Researcher: An isoleucine sits in a loop of this target, between a tyrosine and a pair of glycines, offering a greasy side chain amid polar backbone. The protein is a bacterial GIY-YIG domain-containing protein, or possibly one domain of it, and the binder is a nanobody.

Target: MEYYVYIIYNEVHDKYYIGQTYSLEKRITEHNLGLSKYTSKYIGGWKMIYSEKFQTREDAMKRERFLKKQKSKNFYRKLANQFMGN

Starting design: QVQLVESGGGLVQPGGSLRLSCAASGFTFSSASMNWYRQVPGQGLEWVTSITKTGRTFYADSVKGRFTVSRDNPKSTVSLQMNSLKPEDTGVYYCMAYQKGGGPKRHWGQGTQVTVSS

A model of the two together, with the target as the first chain:
């Protein structure tokens, strides 16, 4: 089973959210429909700006915790820029 | 009680234009942020654009420069002008009103079909 760690960005509110999922498509849809507790308080579109695939849930959870600990818009923006292209 | 009714969808050739409208009733329109979403075949629901209660506008990267959202508070309507349409713009377009407060926060229309095909 494939595990993804991702970062989504909401341009309307200038907010980042880090999560883990087995399906990027299903998860982004849930966020945009307001079906996730944290992100449901924001309007506008959530965009997938970063994703990273893992073979084990344990490794994905470690990566997710690392990204969440950064708590830095500059860090997430820099990471996303490298991911979206050079 | 809350009602959002989309209109203006249809069949158009690539490069063409359409103007969608969303008529709202049953809530204080001027206090809501208005949003357009689309259901694209094979891709789930996609955010397209938002316009805040103060008139600030935001667009998905895929539509910037081609789509323009506007609102008319006296008429309780939000409009979406879609220019330079592409096949990938095909989908069902939904209007969504968002209010922060004590009542239900999101209200969805039933959608209007946009088909861009050569």
């Amino acid at each position: 089973m494939e595990y993804y760690v991702y970062i989504i960005y909401n341009e309307v509110h200038d907010k980042y959210y880090i999560g883990q999922t087995y399906s990027l498509e299903k998860r982004i849809t849930e966020h945009n429909l307001g079906l996730s507790k944290y992100t449901s308080k924001y309007i506008g579109g959530w965009k997938m700006i970063y994703s990273e695939k893992f073979q084990t849930r344990e490794d994905a959870m470690k990566r997710e915790r690392f990204l969440k600990k950064q708590k830095s818009k500059n860090f997430y923006r820099k990471l996303a820029n490298q991911f979206m292209g050079n | 009680q809350v009602q959002l009714v989309e209109s203006g969808g249809g069949l158009v050739q690539p490069g063409g234009s359409l103007r969608l409208s969303c008529a709202a009733s049953g809530f204080t329109f001027s206090s809501a942020s208005m949003n357009w979403y689309r259901q694209v075949p094979g891709q789930g629901l996609e955010w397209v654009t938002s316009i805040t209660k103060t008139g600030r506008t935001f667009y998905a990267d895929s539509v910037k420069g081609r789509f323009t959202v506007s609102r008319d508070n006296p008429k309780s309507t939000v409009s979406l002008q879609m220019n330079s349409l592409k096949p990938e713009d095909t989908g069902v377009y939904y209007c969504m009103a968002y209010q922060k407060g004590g009542g239900p926060k999101r209200h969805w229309g039933q959608g209007t079909q946009v088909t861009v095909s050569s």

Modeller: All the structures and effects here come from computation, not from experiment. Numbering runs sequentially along each chain, with no antibody scheme. Each mutant is built on and compared with the incumbent, the best design so far. Initially that is the starting design, which cannot be placed on the target with confidence.

Researcher: What happens with Asn35Gln in the binder's CDR1 and Arg106Tyr in CDR3?

Modeller: The modelled interface deteriorates. One substitution lengthens an amide and the other trades a positive charge for an aromatic ring, but neither design docks convincingly, so no contact explains the result.

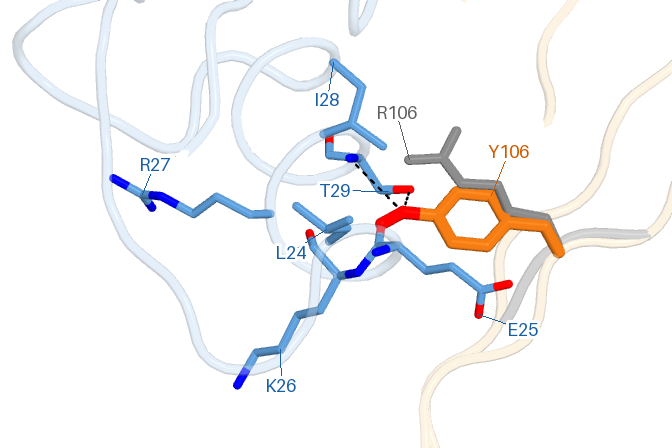
Arg106Tyr near target residues Leu24 to Thr29, with the old binder laid onto the new pose; close-ups show old side chains in gray, new ones in orange and the target in blue. Only one of the repeated predictions is pictured each time, with dashes for its possible hydrogen bonds; the description keeps to bonds found in a majority of the models.

Researcher: And Phe58Gln, in CDR2?

Modeller: It is predicted to be deleterious. A polar amide replaces a hydrophobic ring, and the binder's placement stays uncertain.

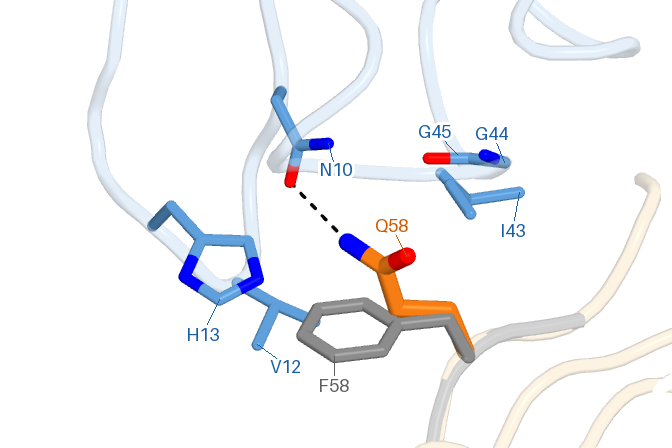
Phe58Gln near target Val12, His13 and Ile43, with the old binder laid onto the new pose.

Researcher: What about Asn35Ser with Tyr59Arg?

Modeller: With this pair the modelled interface deteriorates. It shortens a CDR1 side chain and adds charge to CDR2, but without a reliable pose I cannot single out either.

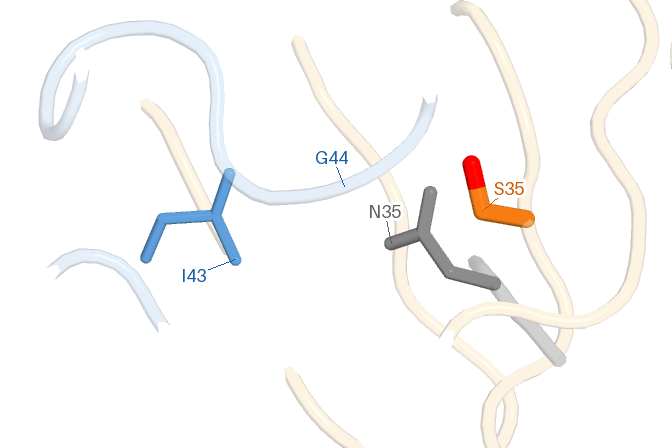
Asn35Ser with target Ile43 and Gly44.

Researcher: How does Asn35Gly fare alongside Ser50Arg?

Modeller: The combination is predicted to be deleterious. Position 35 loses its side chain while position 50, in CDR2, gains a long, charged one. No dependable binding mode emerges.

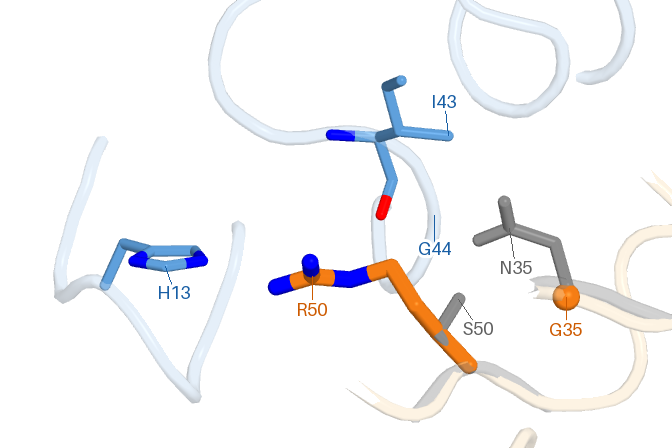
Ser50Arg and Asn35Gly near target His13, Ile43 and Gly44, with the old binder laid onto the new pose.

Researcher: What does Tyr98Ser do in CDR3?

Modeller: It is predicted to be neutral, so the incumbent stays. The small serine finds no consistent partner on the target, and losing the ring has no evident cost at this stage.

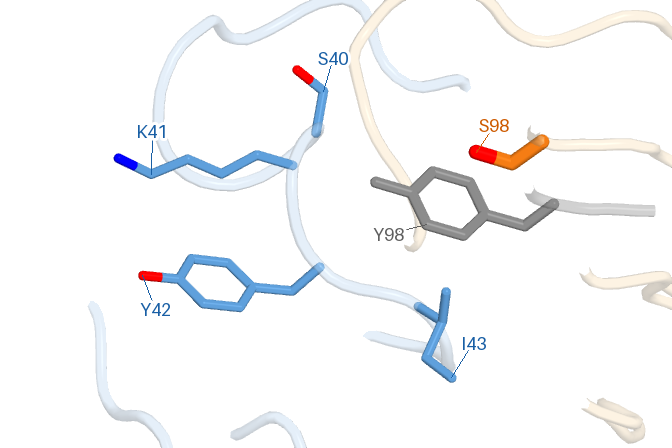
Tyr98Ser with target Ser40, Lys41, Tyr42 and Ile43.

Researcher: And Phe58Leu?

Modeller: The modelled interface deteriorates. Leucine keeps the position hydrophobic, yet does worse than phenylalanine, just as glutamine does. The docking is too uncertain to say why.

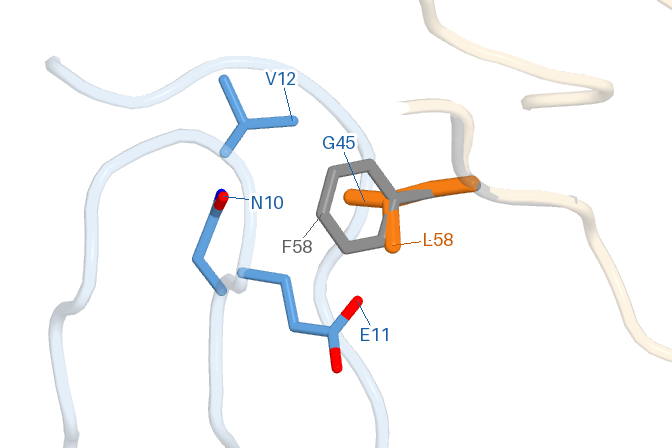
Phe58Leu near target Asn10, Glu11, Val12 and Gly45, with the old binder laid onto the new pose.

Researcher: What about Tyr98Leu?

Modeller: The prediction is neutral. Swapping the ring for a branched hydrocarbon leaves the binder without a settled position.

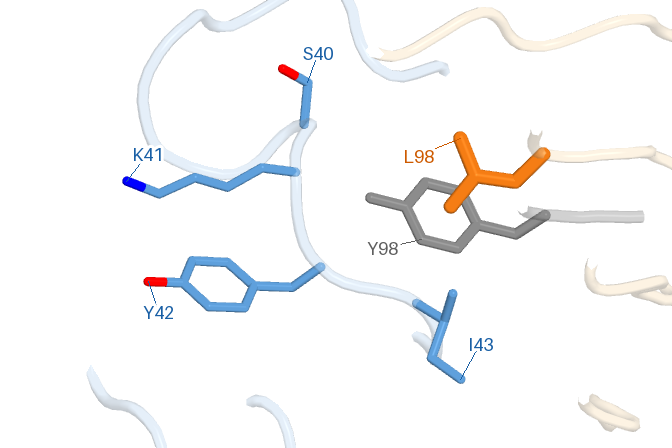
Tyr98Leu with target Ser40, Lys41, Tyr42 and Ile43.

Researcher: Suppose Phe58Ala is combined with Tyr98Asp?

Modeller: That is predicted to be deleterious. Two aromatic rings give way to a methyl group and a negative charge, with no trustworthy contacts to tell their effects apart.

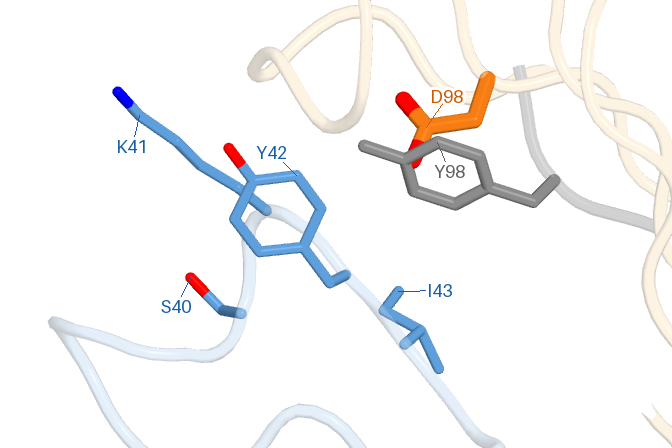
Tyr98Asp with target Ser40, Lys41, Tyr42 and Ile43.

Researcher: What is the effect of Asn35Tyr?

Modeller: The modelled interface deteriorates. This substitution comes alone, so the bulky ring itself is disfavored in this background, although the unresolved pose offers no reason.

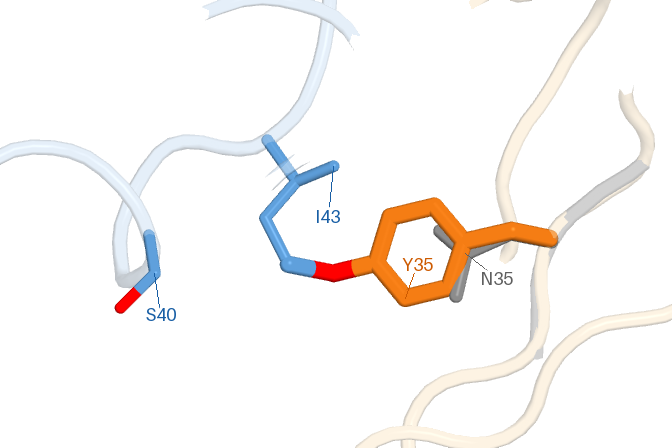
Asn35Tyr near target Ser40 and Ile43, with the old binder laid onto the new pose.

Researcher: And Arg106Ile?

Modeller: Isoleucine there is predicted to be deleterious. It removes both charge and hydrogen-bonding ability, but I have no credible complex in which to see whether either matters. The starting design remains the incumbent.

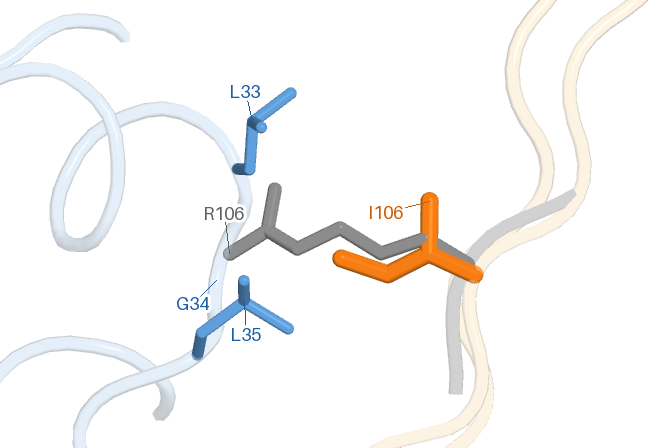
Arg106Ile near target Leu33, Gly34 and Leu35, with the old binder laid onto the new pose.

Researcher: What happens with Thr52Ser and Phe58Gly, both in CDR2?

Modeller: The modelled interface improves, and this mutant becomes the incumbent. The binder now takes up a definable position. Ser52 grazes target Val12 and His13, while Gly58 lightly brushes target Glu11 and Val12. The firmer contacts come from their neighbors: binder Ser50 and Arg56 rest against Val12, and Arg56 hydrogen-bonds to the backbone of Glu11 and Val12.

Both substitutions remove bulk, which may let CDR2 approach that target loop. Merely shrinking position 58 is not a demonstrated remedy, given the glutamine, leucine and alanine mutants. Glycine's flexibility could matter, or Ser52 could, and the pair must share the credit.

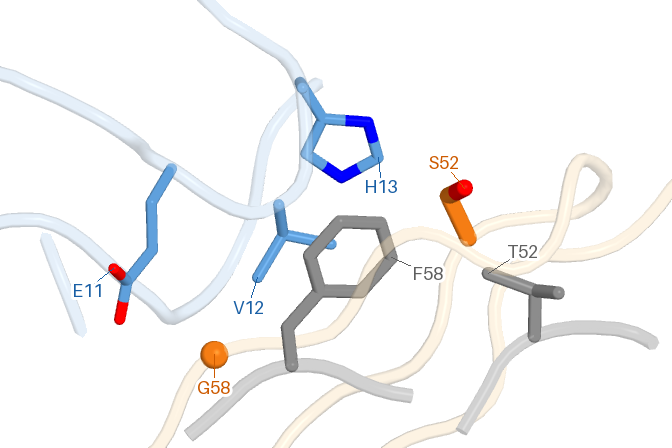
Phe58Gly and Thr52Ser with target Glu11, Val12 and His13.

Researcher: What about Ser50Asp with Arg56His?

Modeller: The modelled interface deteriorates sharply, and the binder loses its defined placement. Both substitutions alter residues that touch target Val12. Histidine may lack the reach for arginine's backbone hydrogen bonds, and aspartate would put a charge against a hydrophobic side chain. Either could be responsible, and the incumbent keeps Ser50 and Arg56.

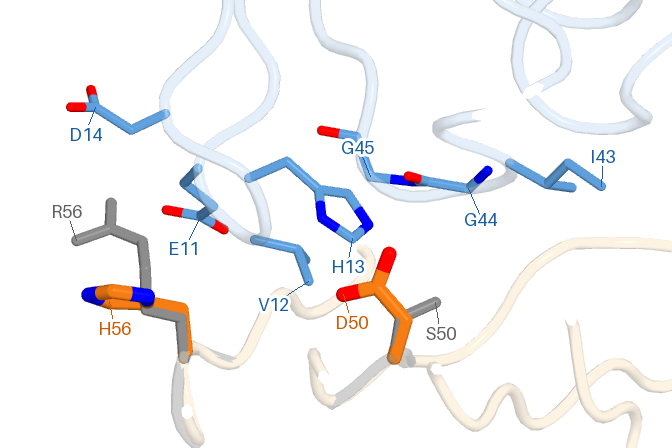
Arg56His and Ser50Asp near target Glu11 to Asp14 and Ile43 to Gly45, with the mutant laid onto the earlier design's pose.

Researcher: How do Asn35Leu and Ile51Phe, in CDR1 and CDR2, fare together?

Modeller: They are predicted to be neutral, and neither is carried forward. Leu35 settles against target Ile43, which the asparagine only skims. Phe51 has no persistent target contact, whereas the isoleucine just reaches target Val12. Elsewhere, binder Trp108 gains contact with target Leu33, but Ser50 leaves Val12, Arg56 loses its bond to the Glu11 backbone, and Tyr98 leaves target Lys41. The gains and losses plausibly cancel.

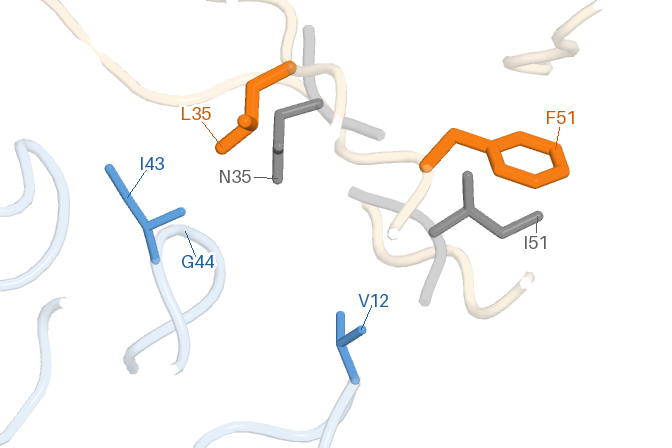
Asn35Leu and Ile51Phe with target Val12, Ile43 and Gly44.

Researcher: And Tyr98Asn with Arg106Tyr, both in CDR3?

Modeller: This pair is predicted to be beneficial and gives a new incumbent. Tyr98 lies against target Lys41 and Ile43; Asn98 keeps the Ile43 contact and adds a hydrogen bond to the Lys41 backbone. Arg106 touches target Gly34 and Ile43 and bonds to the Gly34 backbone; Tyr106 stays against Ile43 but bonds to the backbone of target Ser40.

Both new side chains thus combine contact with the isoleucine and a bond to its loop, which may anchor CDR3. Arg106Tyr also appears in the deleterious mutant with Asn35Gln, so its partner or background seems to matter.

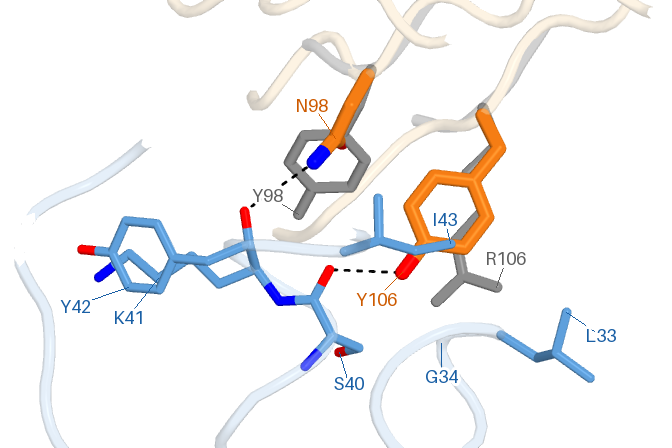
Arg106Tyr and Tyr98Asn with target Leu33, Gly34 and Ser40 to Ile43.

Researcher: What does Ile51Phe do by itself on this incumbent?

Modeller: The modelled interface improves, and Phe51 is carried forward. The contacts do not explain it: the isoleucine's faint touch on target Val12 disappears, and the ring makes no lasting contact in its place. An effect on the shape of CDR2 is possible, but that is conjecture.

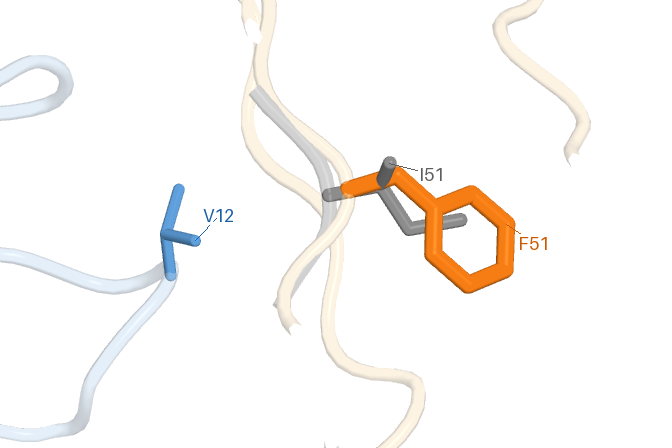
Ile51Phe with target Val12.

Researcher: What about Asn98Tyr, restoring the original residue?

Modeller: It is predicted to be strongly deleterious, so Asn98 stays. The asparagine bonds to the target's Lys41 backbone and touches Ile43; with tyrosine, the whole pose becomes unreliable. This isolates position 98 and suggests that the compact amide matters in the present interface, perhaps because a ring is awkward alongside Tyr106. Serine and leucine are neutral in the starting design, where there may be no settled interface to disturb.

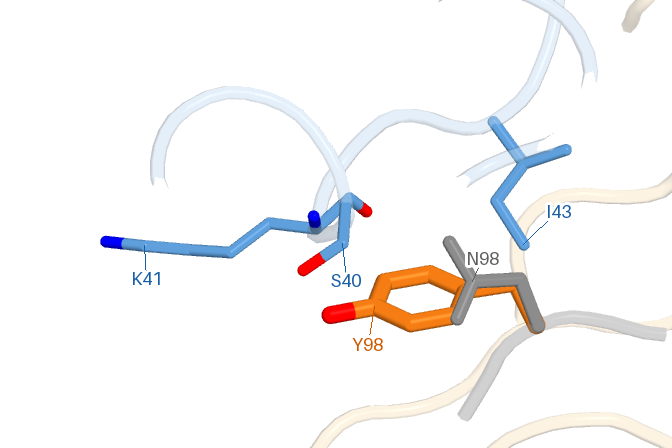
Asn98Tyr with target Ser40, Lys41 and Ile43.

Researcher: And Asn35Leu alone?

Modeller: The modelled interface improves, making this mutant the incumbent. A glancing contact with target Ile43 becomes real packing. Binder Arg56 also gains a hydrogen bond to the target's Val12 backbone, while Trp47 loses contact with target Asn32.

Leucine is about the size of asparagine but nonpolar, so it probably suits the isoleucine without demanding much more room. The glutamine, serine, glycine and tyrosine mutants are consistent with that, though all belong to the starting background and only tyrosine comes alone. Leu35 and Phe51 are neutral together before the CDR3 substitutions, yet each helps afterwards.

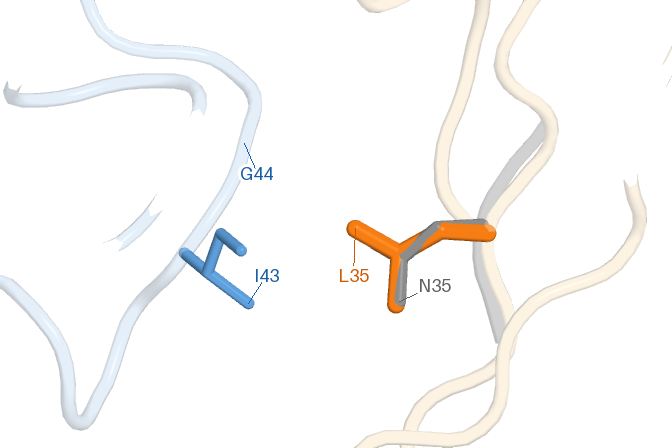
Asn35Leu with target Ile43 and Gly44.

Researcher: Which design is best overall?

Modeller: This incumbent, carrying Asn35Leu, Ile51Phe, Thr52Ser, Phe58Gly, Tyr98Asn and Arg106Tyr. Its modelled interface is far better than that of the start, though confidence in it is only moderate and real binding is unknown.

Final design: QVQLVESGGGLVQPGGSLRLSCAASGFTFSSASMLWYRQVPGQGLEWVTSFSKTGRTGYADSVKGRFTVSRDNPKSTVSLQMNSLKPEDTGVYYCMANQKGGGPKYHWGQGTQVTVSS

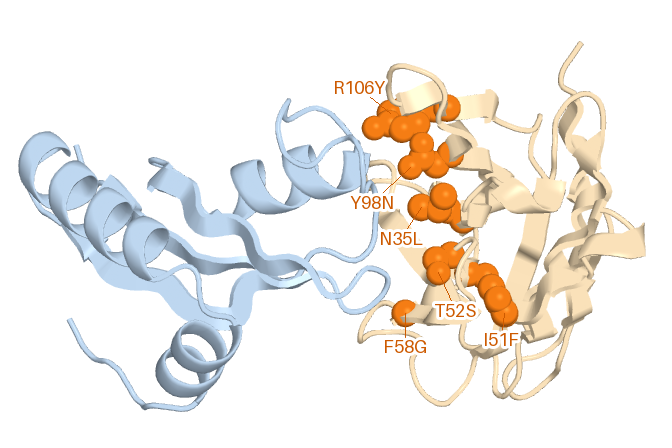
The whole final complex, with the target pale blue, the binder pale orange and the side chains that differ from the start as orange spheres.

Researcher: What does this target want from a binder?

Modeller: The predictions favor surrounding target Ile43 with uncharged side chains, here binder Leu35, Tyr37, Met96, Asn98 and Tyr106. They also favor groups that can hydrogen-bond to target backbone: Asn98 to Lys41, Tyr106 to Ser40, and Tyr37 to Asn32. Binder Lys100 and Pro104 add contact with target Lys41. In the framework, Tyr37 and Leu45 cover target Leu33, and Trp47 lies over target Gly44 and Gly45.

At the target's Glu11 and Val12 loop, they favor a long hydrogen-bond donor, Arg56, with small residues at binder positions 50, 52 and 58. The backbone of binder Tyr59 bonds to target Glu11 and Lys47. Binder Asp61 forms a salt bridge with that lysine, although binder Lys64 brings a like charge close to it. Phe51 is favored without a visible reason.

They argue against tyrosine at binder position 98 once this interface has formed, and against Ser50Asp combined with Arg56His. More tentatively, from the starting background, they disfavor tyrosine at 35, glutamine or leucine at 58, and isoleucine at 106.